Replacement trials on a minibinder for a DUF1641 protein

The target is a DUF1641 domain-containing protein, possibly a single domain of it.

Target sequence: MSTNKDLATALSVTDSLLSTASMGDTVEALRIACLMLAEHQRTQGEIPMERIFTALETEEIDEDTEELLLMGFQNLAGVLGSVMHGNIDNSPVH

Starting binder sequence: QNLNNNENNFPIVFVLLITIATIIYRLVYKEEEDDEDSVKKRIRGIKKIALKVAKKVQEKKDEVGEDDGGDLEVFAKIVEEAAEEVLEELLEEQ

In silico complex, binder last:
Amino acid sequence: MSTNKDLATALSVTDSLLSTASMGDTVEALRIACLMLAEHQRTQGEIPMERIFTALETEEIDEDTEELLLMGFQNLAGVLGSVMHGNIDNSPVH
Amino acid sequence: QNLNNNENNFPIVFVLLITIATIIYRLVYKEEEDDEDSVKKRIRGIKKIALKVAKKVQEKKDEVGEDDGGDLEVFAKIVEEAAEEVLEELLEEQ
């Protein structure tokens, strides 16, 4: 079994959510993800940006990077799913 | 300064950048077929978008300076502006 199947599965889940989400929900999810990154930077101090650049520039995807990619797709599904569920709960009755 | 941040910041930042980039990718590009080559192309594109966002975040942080490190409103604006600029640039290329 290839770990590439796990990435394809995670992307398929995110595609399903993104196809269902309104543009408003999608933009809200983007803003939330940006806030999560900013809050992390605020509490954790200096970020190793050179390591980030190297990992993103490298075309080869090792097992560690593949796992982080998977976590990123799964985090998107969680954030977007929460936004969509919250907006349904807050739908105006009138 | 990093007394409470003695673990790896790299994985969390990487994950959040992937989340942001995946949303941007979807906002810019139409859905492609779900074969394995399409998945690899999408992941490559997502990584390129994440790199663009990360570089813009670093550029904007350098412009603000280091005196007010840790201010959430400052960092949130930086990340949001970086993400918006990448999104706008990619939409213009369409």

All structures and binding outcomes here come from computed predictions, not measurements.

Trial 1. N2T, F14I and I20K alter the binder's first helix. Asn2 has no steady contact, Phe14 meets target Ala55, Leu56, Leu68 and Leu69, and Ile20 meets target Leu30, Ala33, Cys34 and Leu37. The replacements appear to impair predicted binding severely and are dropped. Ile14 gains Ile52 but loses Ala55 and Leu69, while Lys20 loses Leu37. A charge in that nonpolar patch is a likely cost, though it is not tested alone.

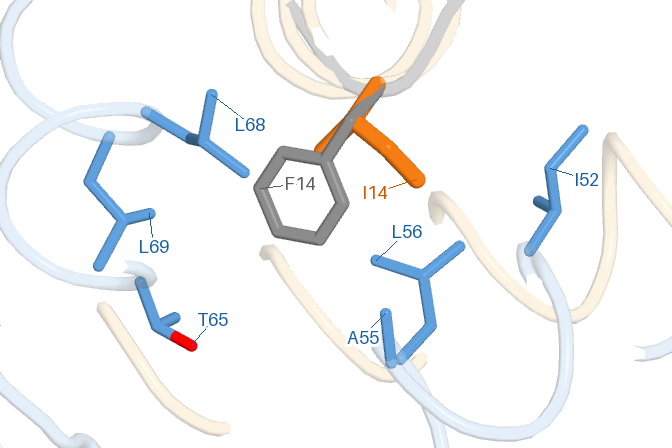
F14I beside target Ile52, Leu56, Leu68 and Leu69, with the old side chain gray, the new one orange and target residues blue. These views use one predicted model apiece and draw its polar contacts as dashes; a bond that most other predictions lack is treated as absent in the text.

Trial 2. N5Q, V15T and T19M also fall in helix 1. Asn5 has no steady partner, Val15 touches target Leu68 and Met71, and Thr19 hydrogen-bonds to target Asn75 and the Gly72 backbone. In the model, this variant engages the target about as strongly as the running best, which stays. Thr15 loses Leu68. Met19 gives up the hydrogen bonds but reaches target Ala33 and Val79, so nonpolar contact may compensate.

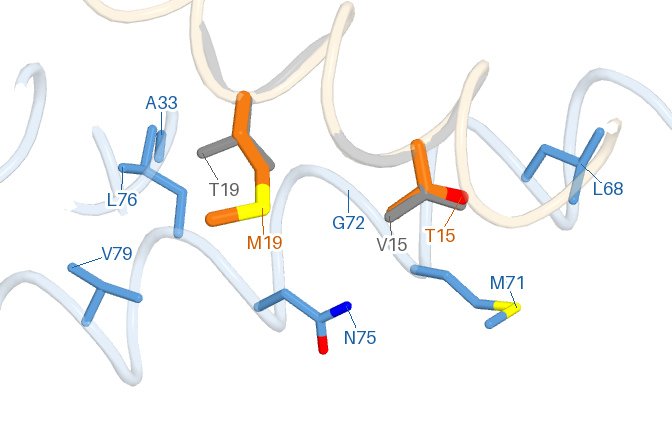
T19M and V15T with target Ala33, Met71, Gly72, Asn75 and Val79.

Trial 3. F10N and R26H change helix 1, and L51K helix 2. Phe10 lies against target Arg51, Ile52, Ala55 and Leu68, Arg26 contacts target Leu18 and Ser19, and Leu51 meets target Phe53, Leu56 and Glu57. The variant is predicted to bind about as well and is not kept. Asn10 only grazes the target, and His26 retains Leu18. Lys51 forms a salt bridge with Glu57, but binder Lys55 loses its own. The contacts do not explain why losing the ring costs so little.

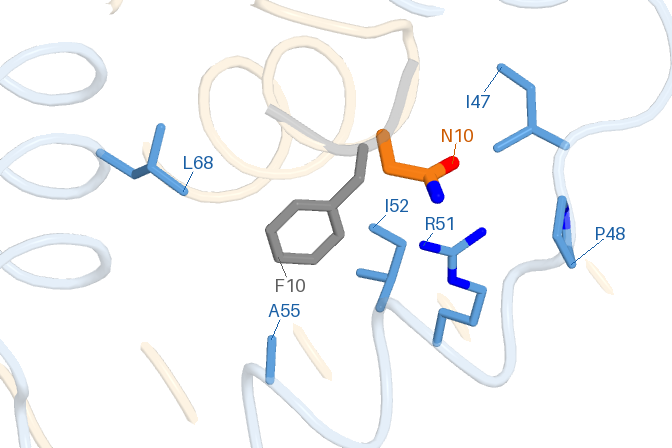
F10N with target Ile47, Pro48, Arg51, Ile52, Ala55 and Leu68.

Trial 4. V13A and L16Y lie in helix 1, and G69S in helix 3. Val13 touches target Leu37, Ile47 and Ile52, Leu16 touches target Met36 and Leu37, and Gly69 has no steady contact. What the replacements do is boost predicted binding, making this the running best. Tyr16 extends to target His40 and Asn75, polar neighbors that suit its hydroxyl-bearing ring. Ala13 keeps only Ile47, and the Ser69 backbone hydrogen-bonds to target Gln41. Binder Asn9 gains hydrogen bonds to target His40 and Glu46, perhaps because the smaller residue at 13 lets the helix settle closer.

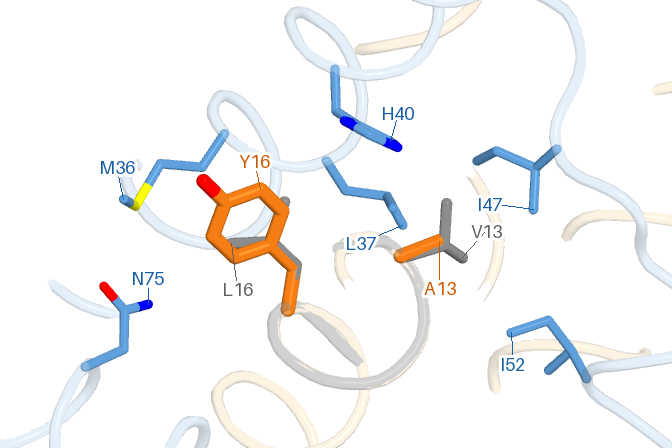
L16Y and V13A with target Met36, Leu37, His40, Ile47 and Asn75.

Trial 5. I18M and T22W change helix 1, and E80F helix 4. Ile18 meets target Leu69, Gly72 and Phe73, Thr22 meets target Phe73 and Leu76, and Glu80 touches target Cys34. The set appears to impair modelled binding and is discarded. Both new rings reach additional residues, but Met18 retains only Leu69, and binder Phe14 and Leu17 lose contacts. The added bulk may disturb the seating of helix 1.

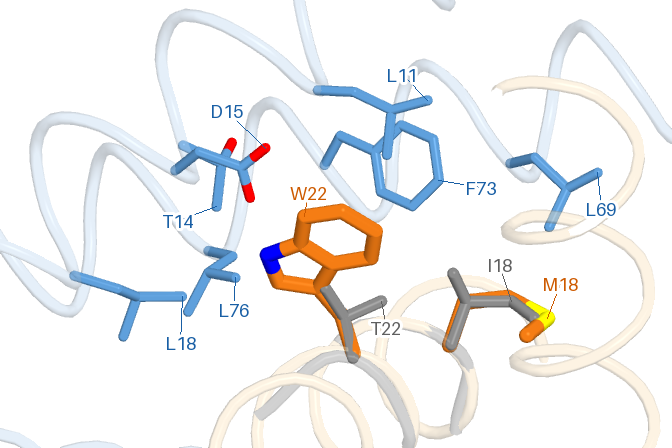
T22W and I18M with target Leu11, Thr14, Leu69, Phe73 and Leu76.

Trial 6. L27E sits at the end of helix 1, K30P in the following loop and E80R in helix 4. Leu27 touches target Met23 and Thr26, Lys30 brushes Met23, and Glu80 touches target Cys34. The variant is computed to engage the target about as strongly as the running best, which stands. Glu27 keeps only Thr26, Pro30 has no steady contact, and Arg80 approaches the like-charged target Arg31. These positions are probably peripheral enough to tolerate such changes.

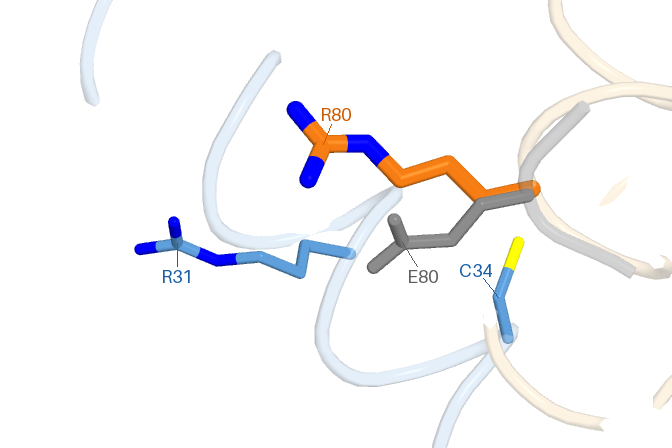
E80R with target Arg31 and Cys34.

Trial 7. F14M changes helix 1, and K47I and L51N helix 2. Phe14 occupies the target patch around Leu56 and Leu68, Lys47 hydrogen-bonds to the target Thr58 backbone, and Leu51 meets target Phe53, Leu56 and Glu57. The variant binds about as well in the prediction and is set aside. Met14 covers less of the patch, but Ile47 reaches target Ile61 and Leu69, and Asn51 hydrogen-bonds to Glu57. Gains and losses may cancel.

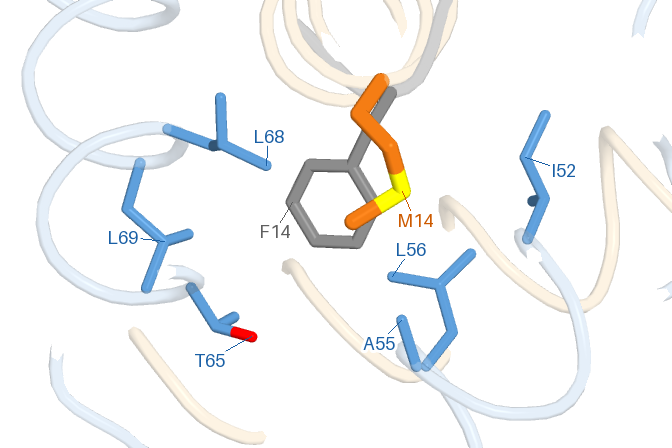
F14M with target Ile52, Leu56, Leu68 and Leu69.

Trial 8. F10N and L51K return, now with T19A. Phe10 and Leu51 have the same partners as in trial 3, and Thr19 hydrogen-bonds to target Gly72 and Asn75. The effect is to reduce predicted binding, so nothing carries forward. Asn10 bonds to target His40 and Glu46, while binder Asn9 loses bonds to His40 and Gln44. Lys51 again pairs with Glu57. Ala19 retains only target Leu76, lacking both threonine's hydroxyl and methionine's reach. That may explain the difference from trial 3, though the background has also changed.

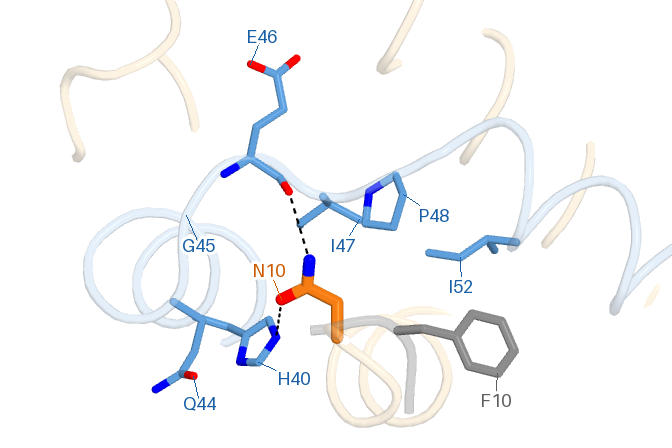
F10N with target His40, Gln44, Glu46 and Pro48.

Trial 9. F10T and L51R accompany F75Y in helix 4. Phe10 spans target Arg51, Ile52, Ala55 and Leu68, Leu51 touches target Phe53, Leu56 and Glu57, and Phe75 meets target Ala38, Gln41 and Ile47. The combination appears to weaken computed binding and is dropped. Thr10 loses Ala55 and Leu68, Arg51 on the binder pairs with Glu57, and Tyr75 trades Ile47 for target Arg42. Similar changes at 10 and 51 are tolerated in trial 3, casting some suspicion on the hydroxyl at 75.

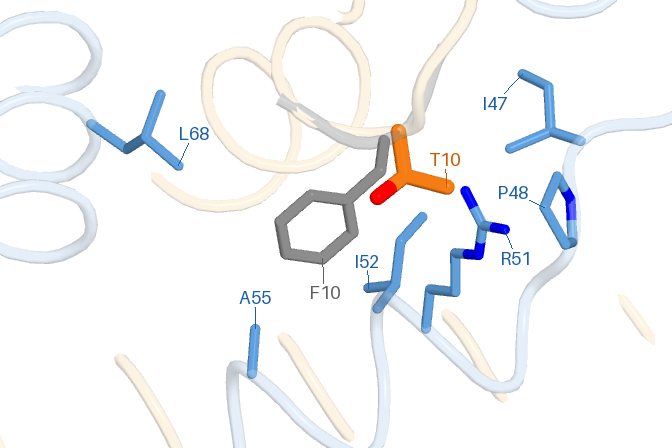
F10T with target Arg51, Ile52, Ala55 and Leu68.

Trial 10. P11R, R42Q and A76L fall in helices 1, 2 and 4. Pro11 touches target Leu68, Arg42 forms a salt bridge with target Asp15, and Ala76 grazes target Leu35 and Ala38. The variant is predicted to engage the target more strongly than the running best and succeeds it. Leu76 fills out against target Cys34, Leu35 and Ala38, a suitably nonpolar surface. Arg11 pairs with target Glu67, while Gln42 gives up the Asp15 bridge. Better packing, the new charge pair and removal of a helical proline could each contribute.

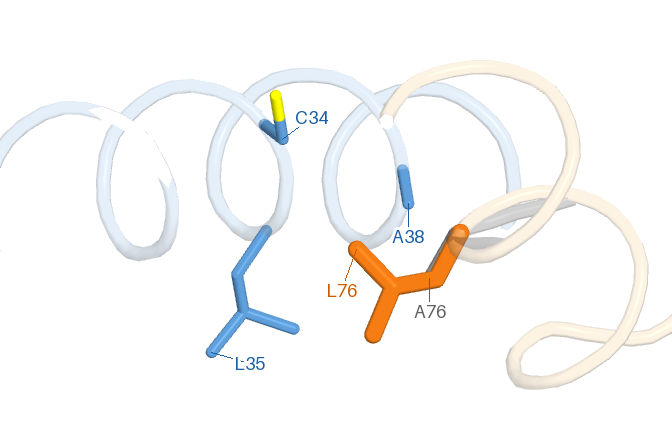
A76L with target Cys34, Leu35 and Ala38.

Trial 11. I20V and R26H alter helix 1, and K47L helix 2. Ile20 meets the target patch from Leu30 to Leu37, Arg26 now pairs with target Asp15, and Lys47 bonds to the target Thr58 backbone. The variant is expected to bind about as well and is not adopted. Val20 loses Leu37, as lysine does, but stays nonpolar. His26 loses the salt bridge, while binder Gln42 hydrogen-bonds to Asp15 and Leu47 finds target Ile61 and Leu69, possibly offsetting the losses.

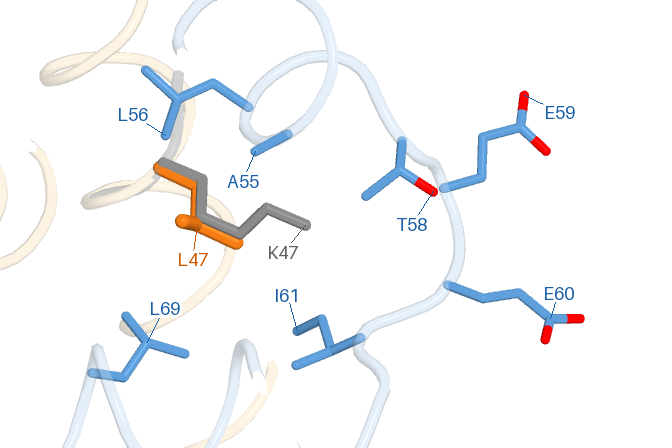
K47L with target Leu56, Thr58, Ile61 and Leu69.

Trial 12. E7A, A13V and R26A all lie in helix 1. Glu7 pairs with target Arg51, Ala13 touches target Ile47, and Arg26 pairs with target Asp15. What they do together is reduce modelled binding, and the running best stays. Both salt bridges disappear. Val13 regains target Leu37 and Ile52, yet binder Asn9 loses its backbone bond to target His40. This mirrors trial 4 and suggests that a small residue at 13 helps, although the lost charges could also be responsible.

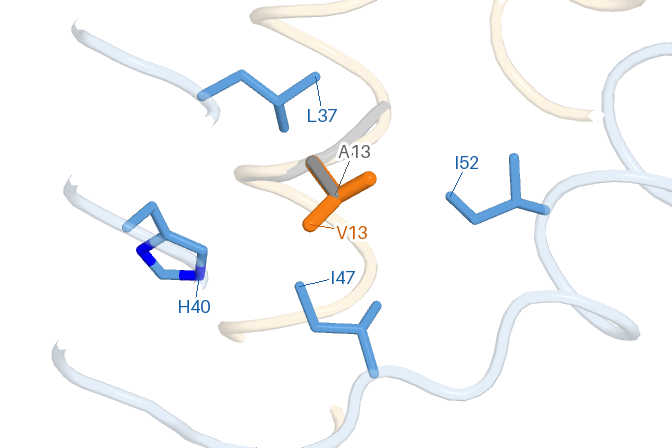
A13V with target Leu37, His40, Ile47 and Ile52.

Trial 13. A50L and A54R change helix 2, and F75H helix 4. Ala50 touches target Leu56, Ala54 touches target Phe53, and Phe75 meets target Ala38, Gln41 and Ile47. The replacements appear to impair predicted binding and are discarded. Leu50 finds no new partner, and Arg54 leaves Phe53 for target Met49 and the Ile47 backbone. His75 loses Ile47, as tyrosine does, and binder Asn9 loses hydrogen bonds. Crowding along helix 2 or a more polar ring at 75 may be the cause.

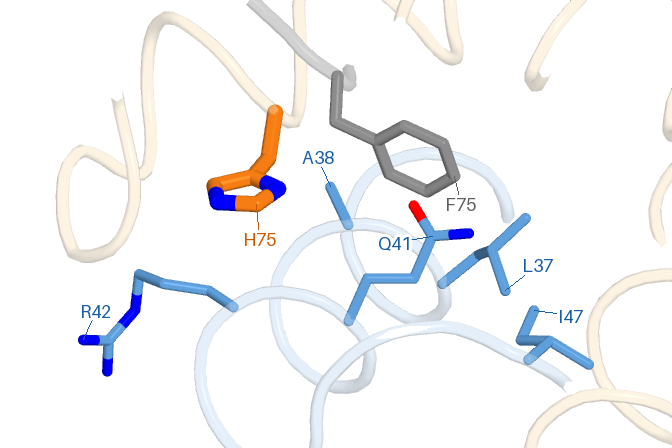
F75H with target Ala38, Gln41, Arg42 and Ile47.

Trial 14. R11W in helix 1 joins V39Y and I46W in helix 2. Arg11 pairs with target Glu67, Val39 touches target Ala8, and Ile46 touches target Phe73. The variant is modelled to engage the target less strongly than the running best and is dropped. Trp11 reaches target Met71 but forfeits the salt bridge, while Tyr39 and Trp46 both contact target Leu11. Binder Phe10 and Tyr16 lose contacts, suggesting that the large rings shift the fit.

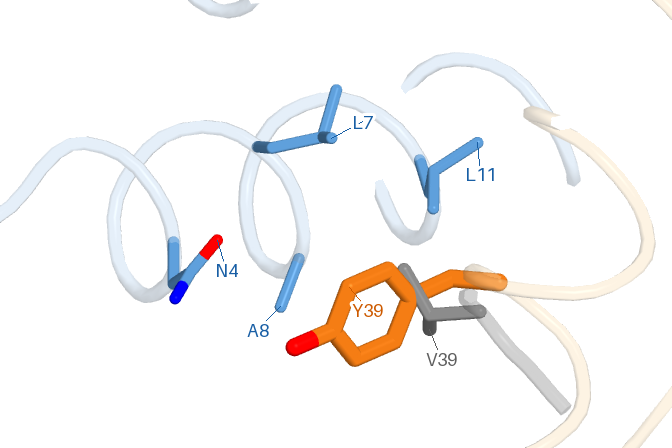
V39Y with target Asn4, Leu7, Ala8 and Leu11.

Trial 15. E7D changes helix 1, and A50S and K55R helix 2. Glu7 pairs with target Arg51, Ala50 touches target Leu56, and Lys55 contacts target Phe53 and pairs with Glu57. The variant binds about as well by prediction and is not kept. Each new residue retains its predecessor's partners, probably because charge and approximate size are preserved.

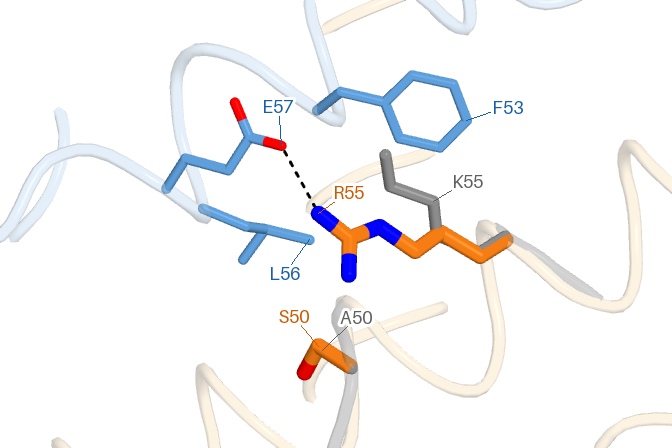
K55R and A50S with target Phe53, Leu56 and Glu57.

Trial 16. F10W, R11K and I18V alter helix 1. Phe10 spans the target patch from Arg51 to Leu68, Arg11 pairs with target Glu67, and Ile18 meets target Leu69, Gly72 and Phe73. The replacements leave predicted binding much as it was and are not adopted. Trp10 adds target Pro48, and Val18 keeps the same partners. Lys11 loses the salt bridge, which therefore seems dispensable in this combination.

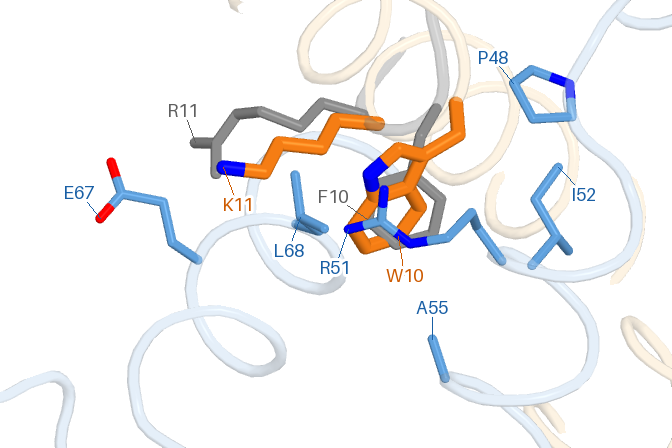
F10W and R11K with target Pro48, Arg51, Ile52, Glu67 and Leu68.

The overall best is the trial 10 design, carrying P11R, V13A, L16Y, R42Q, G69S and A76L. It is predicted to bind better than the start, with a confidently modelled interface.

Final binder sequence: QNLNNNENNFRIAFVYLITIATIIYRLVYKEEEDDEDSVKKQIRGIKKIALKVAKKVQEKKDEVGEDDSGDLEVFLKIVEEAAEEVLEELLEEQ

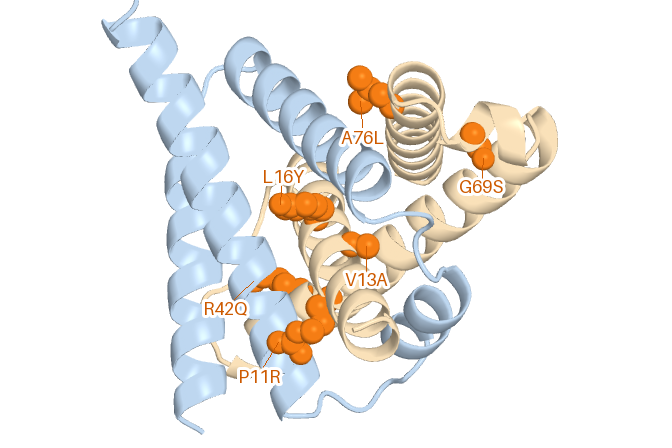
The final complex, with the target pale blue, the binder pale orange and side chains that differ from the start as orange spheres.

The predictions favor a largely nonpolar first helix, with binder positions 14, 17, 18, 20 and 23 against the target's hydrophobic helical surfaces, flanked by helices 2 and 4. Position 19 accepts a hydrogen-bonding threonine or a longer methionine. Asn9 supplies hydrogen bonds around target His40 to Glu46, and Phe75 reaches target Ile47. Favored features, each seen only in combination, include a small residue at 13, tyrosine at 16 and leucine at 76. Complementary charges suit 7, 11, 26 and 55, though several of these salt bridges can be lost, and positions 10, 27, 47 and 51 tolerate some variety. The predictions argue, again from combined replacements, against a charge at 20, alanine at 19, more polar rings at 75 and added bulk at 22, 39, 46, 50 and 54.